Scientist: The target is a sigma factor from Actinomycetes, possibly just one domain of it: MAGSLQRPSEVRGGDSAAIRDESSRSLTDSDWQTHRAAVYGVAYRILGTVTEAEDVTQEVWLRVATVDISAVRDLRAWLVTLSARTSYN

The starting binder is a nanobody, numbered sequentially along its chain: QVQLQESGGGLVQAGGSLRLSCAASGNTFRNLVIGWYRQAPGKEREFVAGIRGSRTVYADSVKGRFTISRDNAKNTVYLQMNSLKPEDTAVYYCAARDEETGRLYWGQGTQVTVSS

The two are predicted to dock like this:
């Protein structure tokens, strides 16, 4: 659920009209389960400890939970990038 | 199965402080990863702060000014907001994710307005 808004947004522009109305898409539980090992693996390679890698993994999840990912072409690459950035900070 | 209720919002002058509360009811509070998010008019909802166990995490824009904490006895998470700026004006939402099921739950939101 995307906060207080429960109405679909309208789609703008051409062929995307066939993929209607709900223009935003957030990470599902399935998306997260599919990619969490990659997020963890990157964090572990940078930080070197299980505890820190687990912390980064959950931080990434919290940061991305509400992000509109409908324009993200490569979800794994995007999440791995966020993991690396979070690990270096 | 988890219900979240935010409180503590209001109108405050720039430089001021507010404390938001998120009370969780239902089972399994200890399994929850809890965060605060906010949505300003015309903007997407964005992450503010989160807590898992004793570990806390903050968006860069609020580091040093906001503090998240939790009271397990009261099943409540707090967001202490200091040095507030007009840019902090938004509806603030509490969200909780149950680590066991992956389910995400949202509160109804509380308005914070920071006047210059």
């Amino acid at each position: 659920m995307a906060g207080s808004l429960q109405r679909p947004s309208e789609v703008r522009g051409g062929d995307s009209a066939a993929i209607r109305d709900e223009s935003s898409r957030s990470l599902t539980d399935s998306d997260w389960q599919t990619h969490r090992a990659a997020v963890y693996g990157v964090a572990y390679r940078i930080l070197g400890t299980v505890t820190e890698a687990e912390d980064v993994t959950q931080e990434v999840w919290l940061r991305v939970a509400t992000v509109d990912i409908s324009a993200v072409r490569d979800l794994r690459a995007w999440l791995v990038t966020l993991s690396a950035r979070t690990s270096y900070n | 199965q988890v219900q979240l209720q935010e409180s503590g919002g209001g109108l405050v002058q720039a430089g001021g402080s507010l404390r938001l509360s998120c009370a969780a009811s239902g089972n399994t509070f200890r399994n929850l990863v809890i965060g605060w998010y906010r949505q300003a008019p015309g903007k997407e909802r964005e992450f503010v702060a989160g807590i898992r166990g004793s570990r806390t995490v903050y968006a860069d824009s609020v580091k040093g000014r906001f503090t998240i904490s939790r009271d397990n006895a009261k099943n409540t998470v707090y967001l202490q907001m200091n040095s507030l700026k007009p840019e902090d004006t938004a509806v603030y939402y509490c969200a909780a994710r149950d680590e066991e099921t992956g389910r995400l739950y949202w509160g109804q939101g509380t308005q914070v307005t920071v006047s210059s």

Colleague: Every structure and binding outcome here is a prediction, and none is measured.

Scientist: The first trial is A59->V, in CDR2. Is it a poorer binder than the starting design?

Colleague: No, it is predicted to be equivalent. Alanine only grazes the target's R63, while valine rests against the target's G3. That brings no evident gain, so the starting design remains the incumbent.

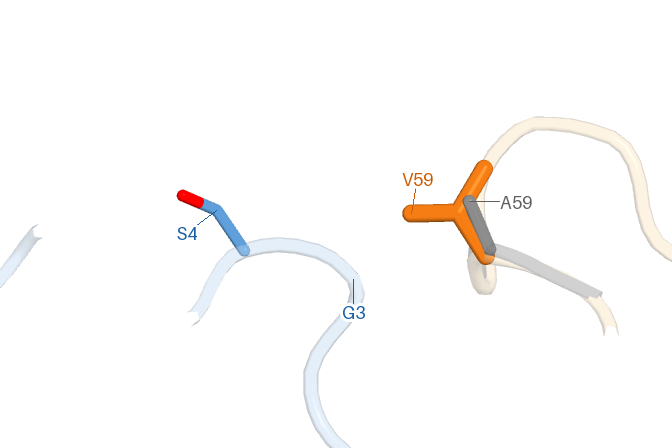
A59->V near target G3 and S4, with the old binder laid onto the new pose; close-ups show the old side chain gray, the new one orange and target residues blue. In every panel, a dashed line is a polar contact in that particular model; the text counts only contacts that most of the models share.

Scientist: What is your verdict on G50->Q, also in CDR2: help, hindrance or neither?

Colleague: A predicted hindrance, so it is dropped. Glycine lightly touches the target's L62, and with glutamine no reliable complex emerges. A long polar side chain may fit poorly beside that leucine.

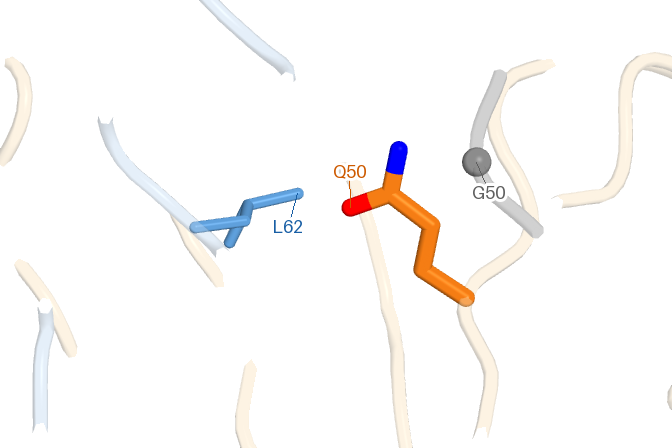
G50->Q beside target L62.

Scientist: Any binding benefit from I51->F, next door?

Colleague: Yes, a predicted benefit, and it becomes the incumbent. Isoleucine just brushes the target's L62, and phenylalanine just brushes Q58 and L62. But the binder's R52 moves from target Q58 to pack on D55 and E59, forming a salt bridge with E59, while the binder's R55 loses its bridge to D55. The ring probably acts indirectly, by repositioning CDR2.

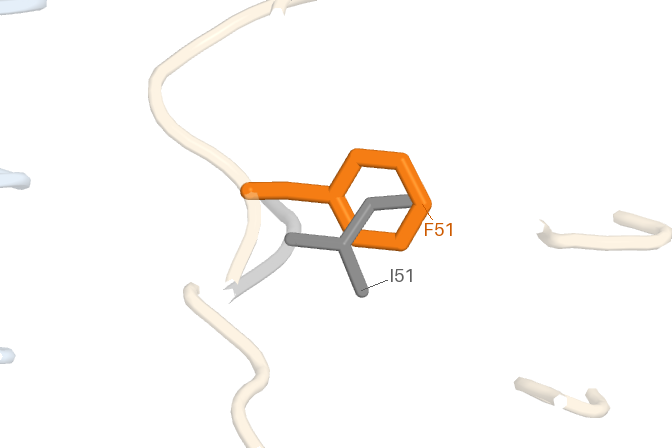
I51->F, with no target residue close enough to draw.

Scientist: Is R97->K, in CDR3, deleterious to binding?

Colleague: Yes, it is modelled as deleterious and is not kept. Both side chains pack on the target's W61, and lysine even avoids arginine's close approach to the like-charged target R36. However, the binder's V33 loses its packing on target Q58 and L62, and its G53 loses a backbone hydrogen bond to Q58. The binder's I34 and F51 pick up contacts there, apparently without compensating.

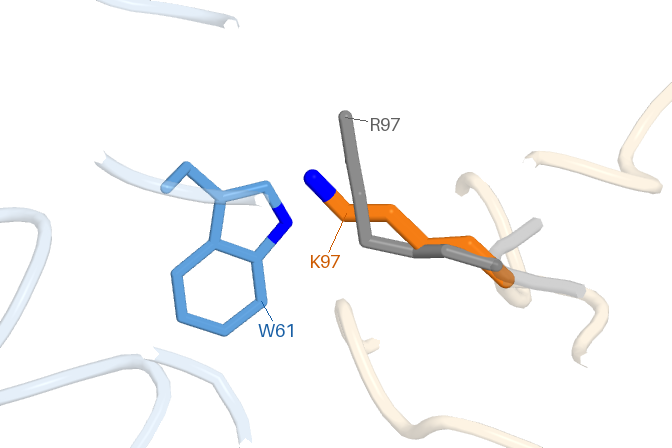
R97->K beside target W61, with the old binder laid onto the new pose.

Scientist: With V57->E, in CDR2, does the binder become less sticky?

Colleague: Yes, far less in the prediction, so valine stays. It packs against the target's E59, whereas the glutamate variant has no dependable pose. Placing one acid against another is a plausible part of the problem.

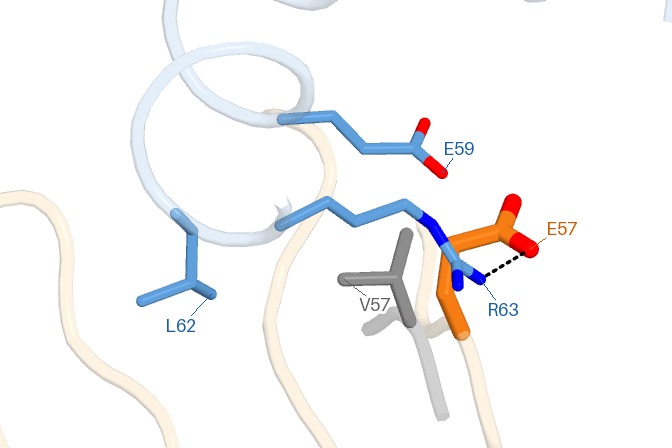
V57->E among target E59, L62 and R63.

Scientist: Is the F51->L variant a poorer binder than the incumbent?

Colleague: Yes, it is predicted to be far poorer, and we keep phenylalanine. Its faint contacts with target Q58 and L62 hardly explain why leucine leaves no convincing complex. Perhaps the loop depends on side-chain shape here, since hydrophobicity alone is not enough.

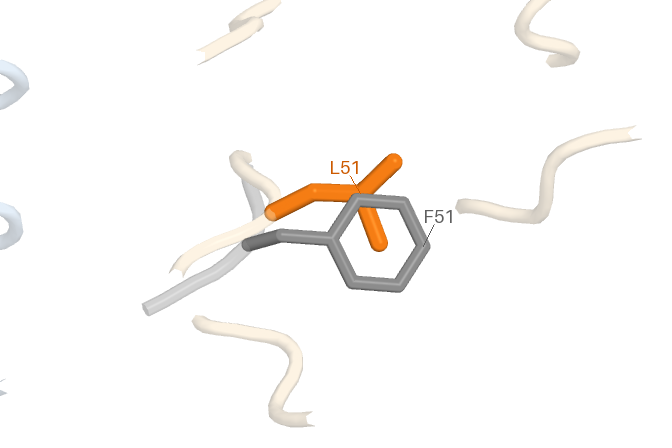
F51->L, with no target residue near enough to show.

Scientist: How would you judge G102->D, in CDR3?

Colleague: It is a predicted help, and joins the incumbent. Glycine only skims the target's D29, Q33 and W61. Aspartate packs on W32, Q33 and R36 and forms a salt bridge with R36. It seems to give the loop a polar foothold on an otherwise underused patch.

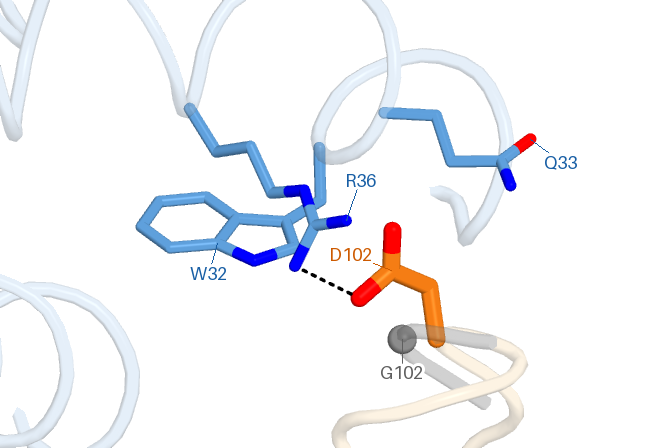
G102->D with target W32, Q33 and R36.

Scientist: Does binding gain anything from G35->M, in CDR1?

Colleague: Nothing. It is a large predicted liability and is discarded. Glycine sits lightly against the target's L62, and methionine yields no trustworthy pose. The absence of a side chain may be what leaves room for that leucine.

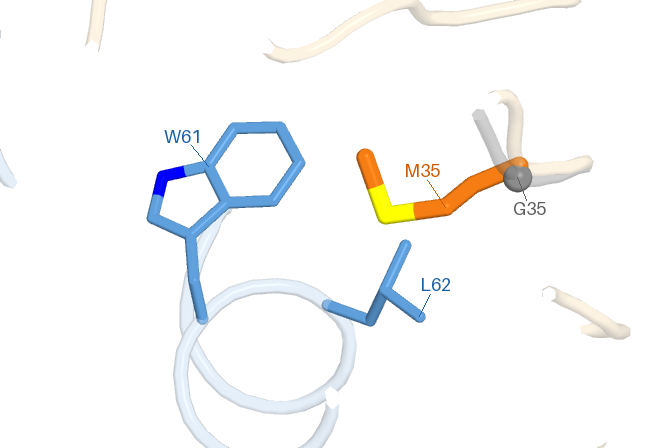
G35->M near target W61 and L62, with the variant laid onto the earlier design's pose.

Scientist: Back in CDR2, is V57->N deleterious?

Colleague: Yes, severely so in the prediction, and valine stays again. Asparagine still packs on the target's E59 and adds hydrogen bonds to E59 and R63, so the contacts alone don't explain it. Since a neutral amide fares badly too, charge cannot be the whole story. The position may need valine's nonpolar, branched shape.

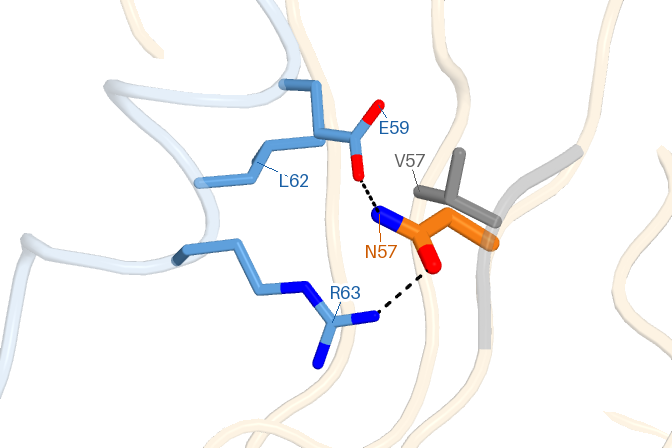
V57->N among target E59, L62 and R63.

Scientist: Does R97->Y make the binder less sticky?

Colleague: Yes, it is expected to be much less sticky, so it is set aside. In the incumbent, arginine packs on the target's W32 and W61. Tyrosine keeps both and hydrogen-bonds to W32. But the binder's D102 loses packing on target W32 and R36, and its Y58 loses a backbone hydrogen bond to target R63. As with lysine, replacing arginine seems to unsettle contacts elsewhere.

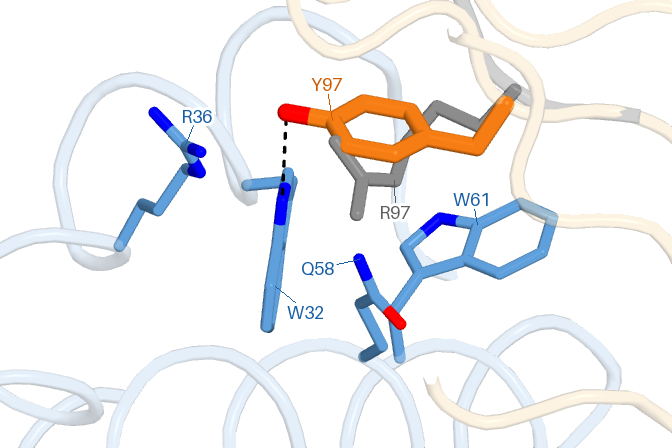
R97->Y with target W32, R36, Q58 and W61.

Scientist: Is R52->H, in CDR2, a poorer binder than the incumbent?

Colleague: Yes, far poorer as modelled, and arginine is retained. It lies on the target's D55 and E59 and forms a salt bridge with E59, while histidine gives no credible pose. Being shorter and mostly uncharged, histidine probably suits this acidic stretch poorly.

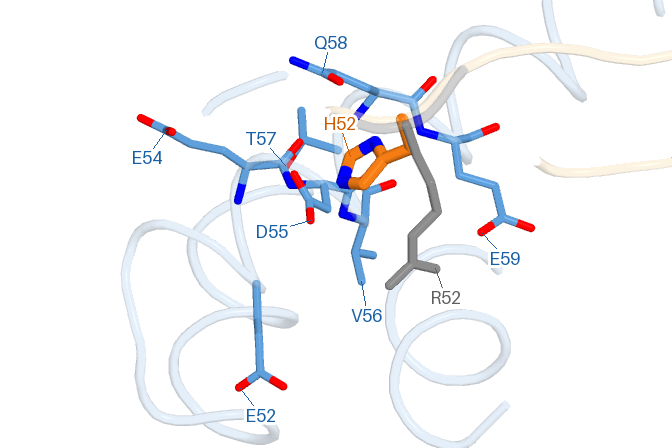
R52->H near target D55, Q58 and E59, with the variant laid onto the earlier design's pose.

Scientist: And your verdict on L104->S, in CDR3?

Colleague: A large predicted help, making this the new incumbent. Leucine packs on the target's W61, whereas serine hydrogen-bonds to the target's D29 through both backbone and side chain. The binder's D102 gives up packing on target W32 and Q33 but keeps its salt bridge. A small hydroxyl group likely lets the loop settle against the aspartate, outweighing the lost packing.

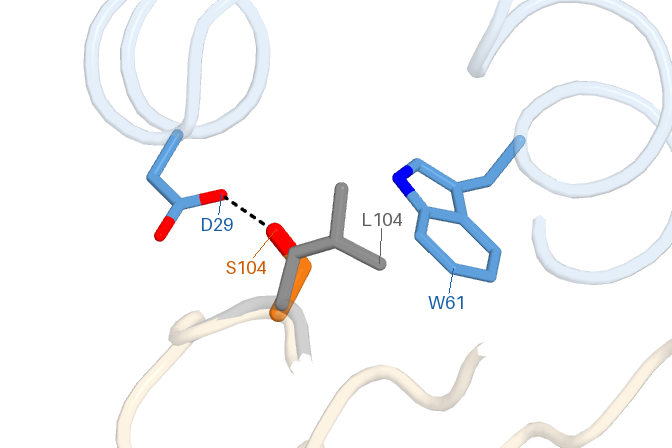
L104->S with target D29 and W61.

Scientist: Any benefit from G35->P?

Colleague: None. The prediction is much worse, so glycine stays. Proline turns a light touch on target L62 into packing on W61 and L62, and the binder's R52 gains a hydrogen bond to the backbone of target T86. Yet the binder's V33 loses W61 and L62, and its Y37 loses target A65. Together with the methionine result, this suggests that added bulk here crowds the interface.

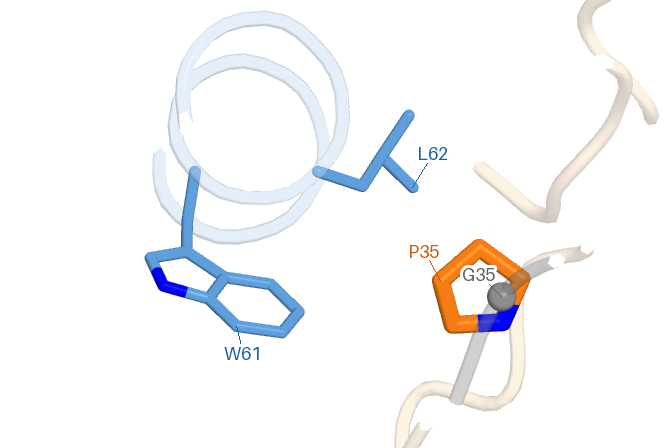
G35->P beside target W61 and L62.

Scientist: Would G53->W, in CDR2, harm binding?

Colleague: Yes, the predicted harm is large, and it is not carried forward. Glycine makes a backbone hydrogen bond to the target's Q58, which tryptophan replaces with packing. The binder's R55 regains its salt bridge to target D55, and its D102 gains contacts with target Q33, to no avail. Glycine's size or flexibility may be what permits the close backbone approach.

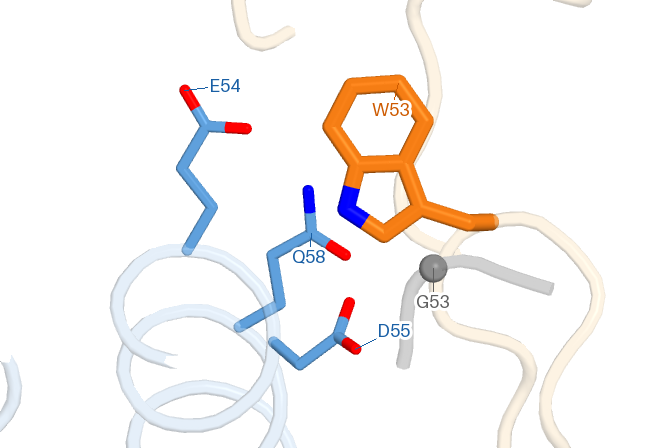
G53->W with target E54, D55 and Q58.

Scientist: What about R52->H again, now that S104 is present? Is it less sticky?

Colleague: Yes, again far less by prediction, so the incumbent stands. This time there is a pose, with histidine packing on target D55, Q58 and L62, but the salt bridge to E59 is gone. The binder's Y58 also loses its backbone hydrogen bond to target R63, although its D102 gains contacts with target Q33. Both histidine trials point to a need for arginine's reach and charge.

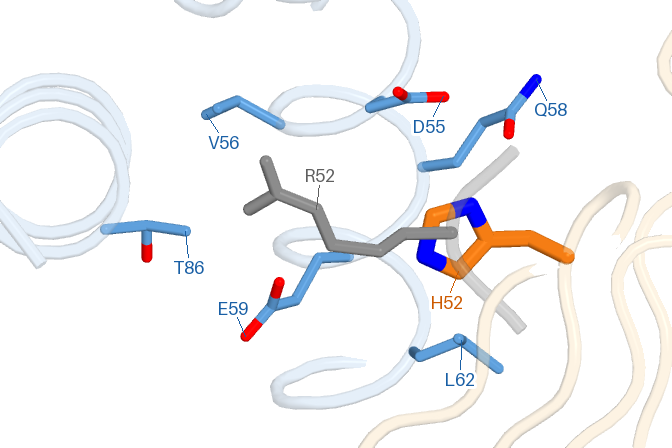
R52->H with target D55, Q58, E59, L62 and T86.

Scientist: Is D102->Q a poorer binder than the incumbent?

Colleague: No, it is computed to be about equal, so aspartate stays. Glutamine loses the salt bridge to target R36, but packs on Q33 and R36 and hydrogen-bonds to W32. Negative charge therefore looks optional if other polar contacts replace it.

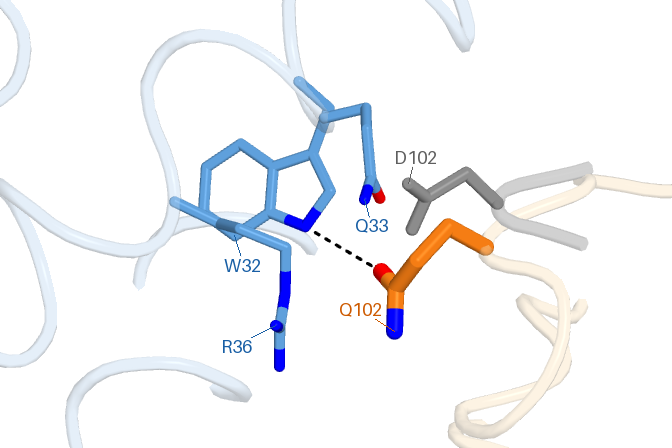
D102->Q with target W32, Q33 and R36.

Scientist: Which design is best overall?

Colleague: The one carrying I51->F/G102->D/L104->S, predicted to bind far better than the start, with a confidently modelled interface: QVQLQESGGGLVQAGGSLRLSCAASGNTFRNLVIGWYRQAPGKEREFVAGFRGSRTVYADSVKGRFTISRDNAKNTVYLQMNSLKPEDTAVYYCAARDEETDRSYWGQGTQVTVSS

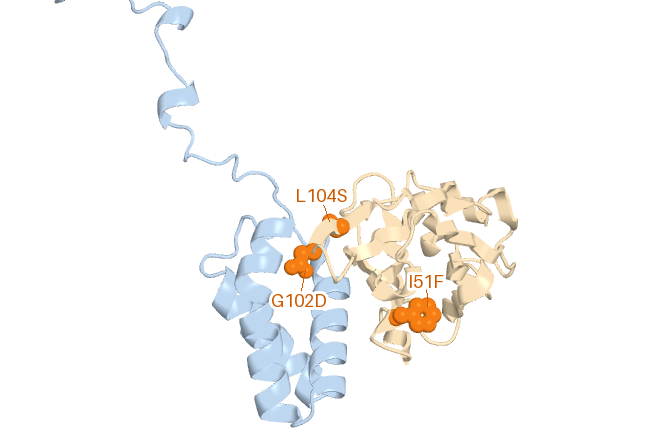
The whole final complex, with the target pale blue, the binder pale orange and the side chains that differ from the start as orange spheres.

Scientist: So what does this target want from a binder?

Colleague: The predictions favor nonpolar cover for the target's helical W61 and L62, with polar partners around it. The binder's V33, Y37, F47 and R97 provide that cover, and its framework R45 and W106 meet target T66. Of these, only R97 is varied, and arginine beats both lysine and tyrosine.

In CDR2, they favor arginine at 52 for the target's acidic D55 and E59, valine at 57 against E59, and phenylalanine at 51, probably to shape the loop. In CDR3, they favor serine at 104 to hydrogen-bond with target D29, and aspartate or glutamine at 102 beside target R36.

They disfavor enlarging the binder's glycines at 35, 50 and 53, making 57 polar, or giving up the positive charge at 52. Extra contacts at a mutated position are no guarantee of better predicted binding, especially when they cost contacts elsewhere.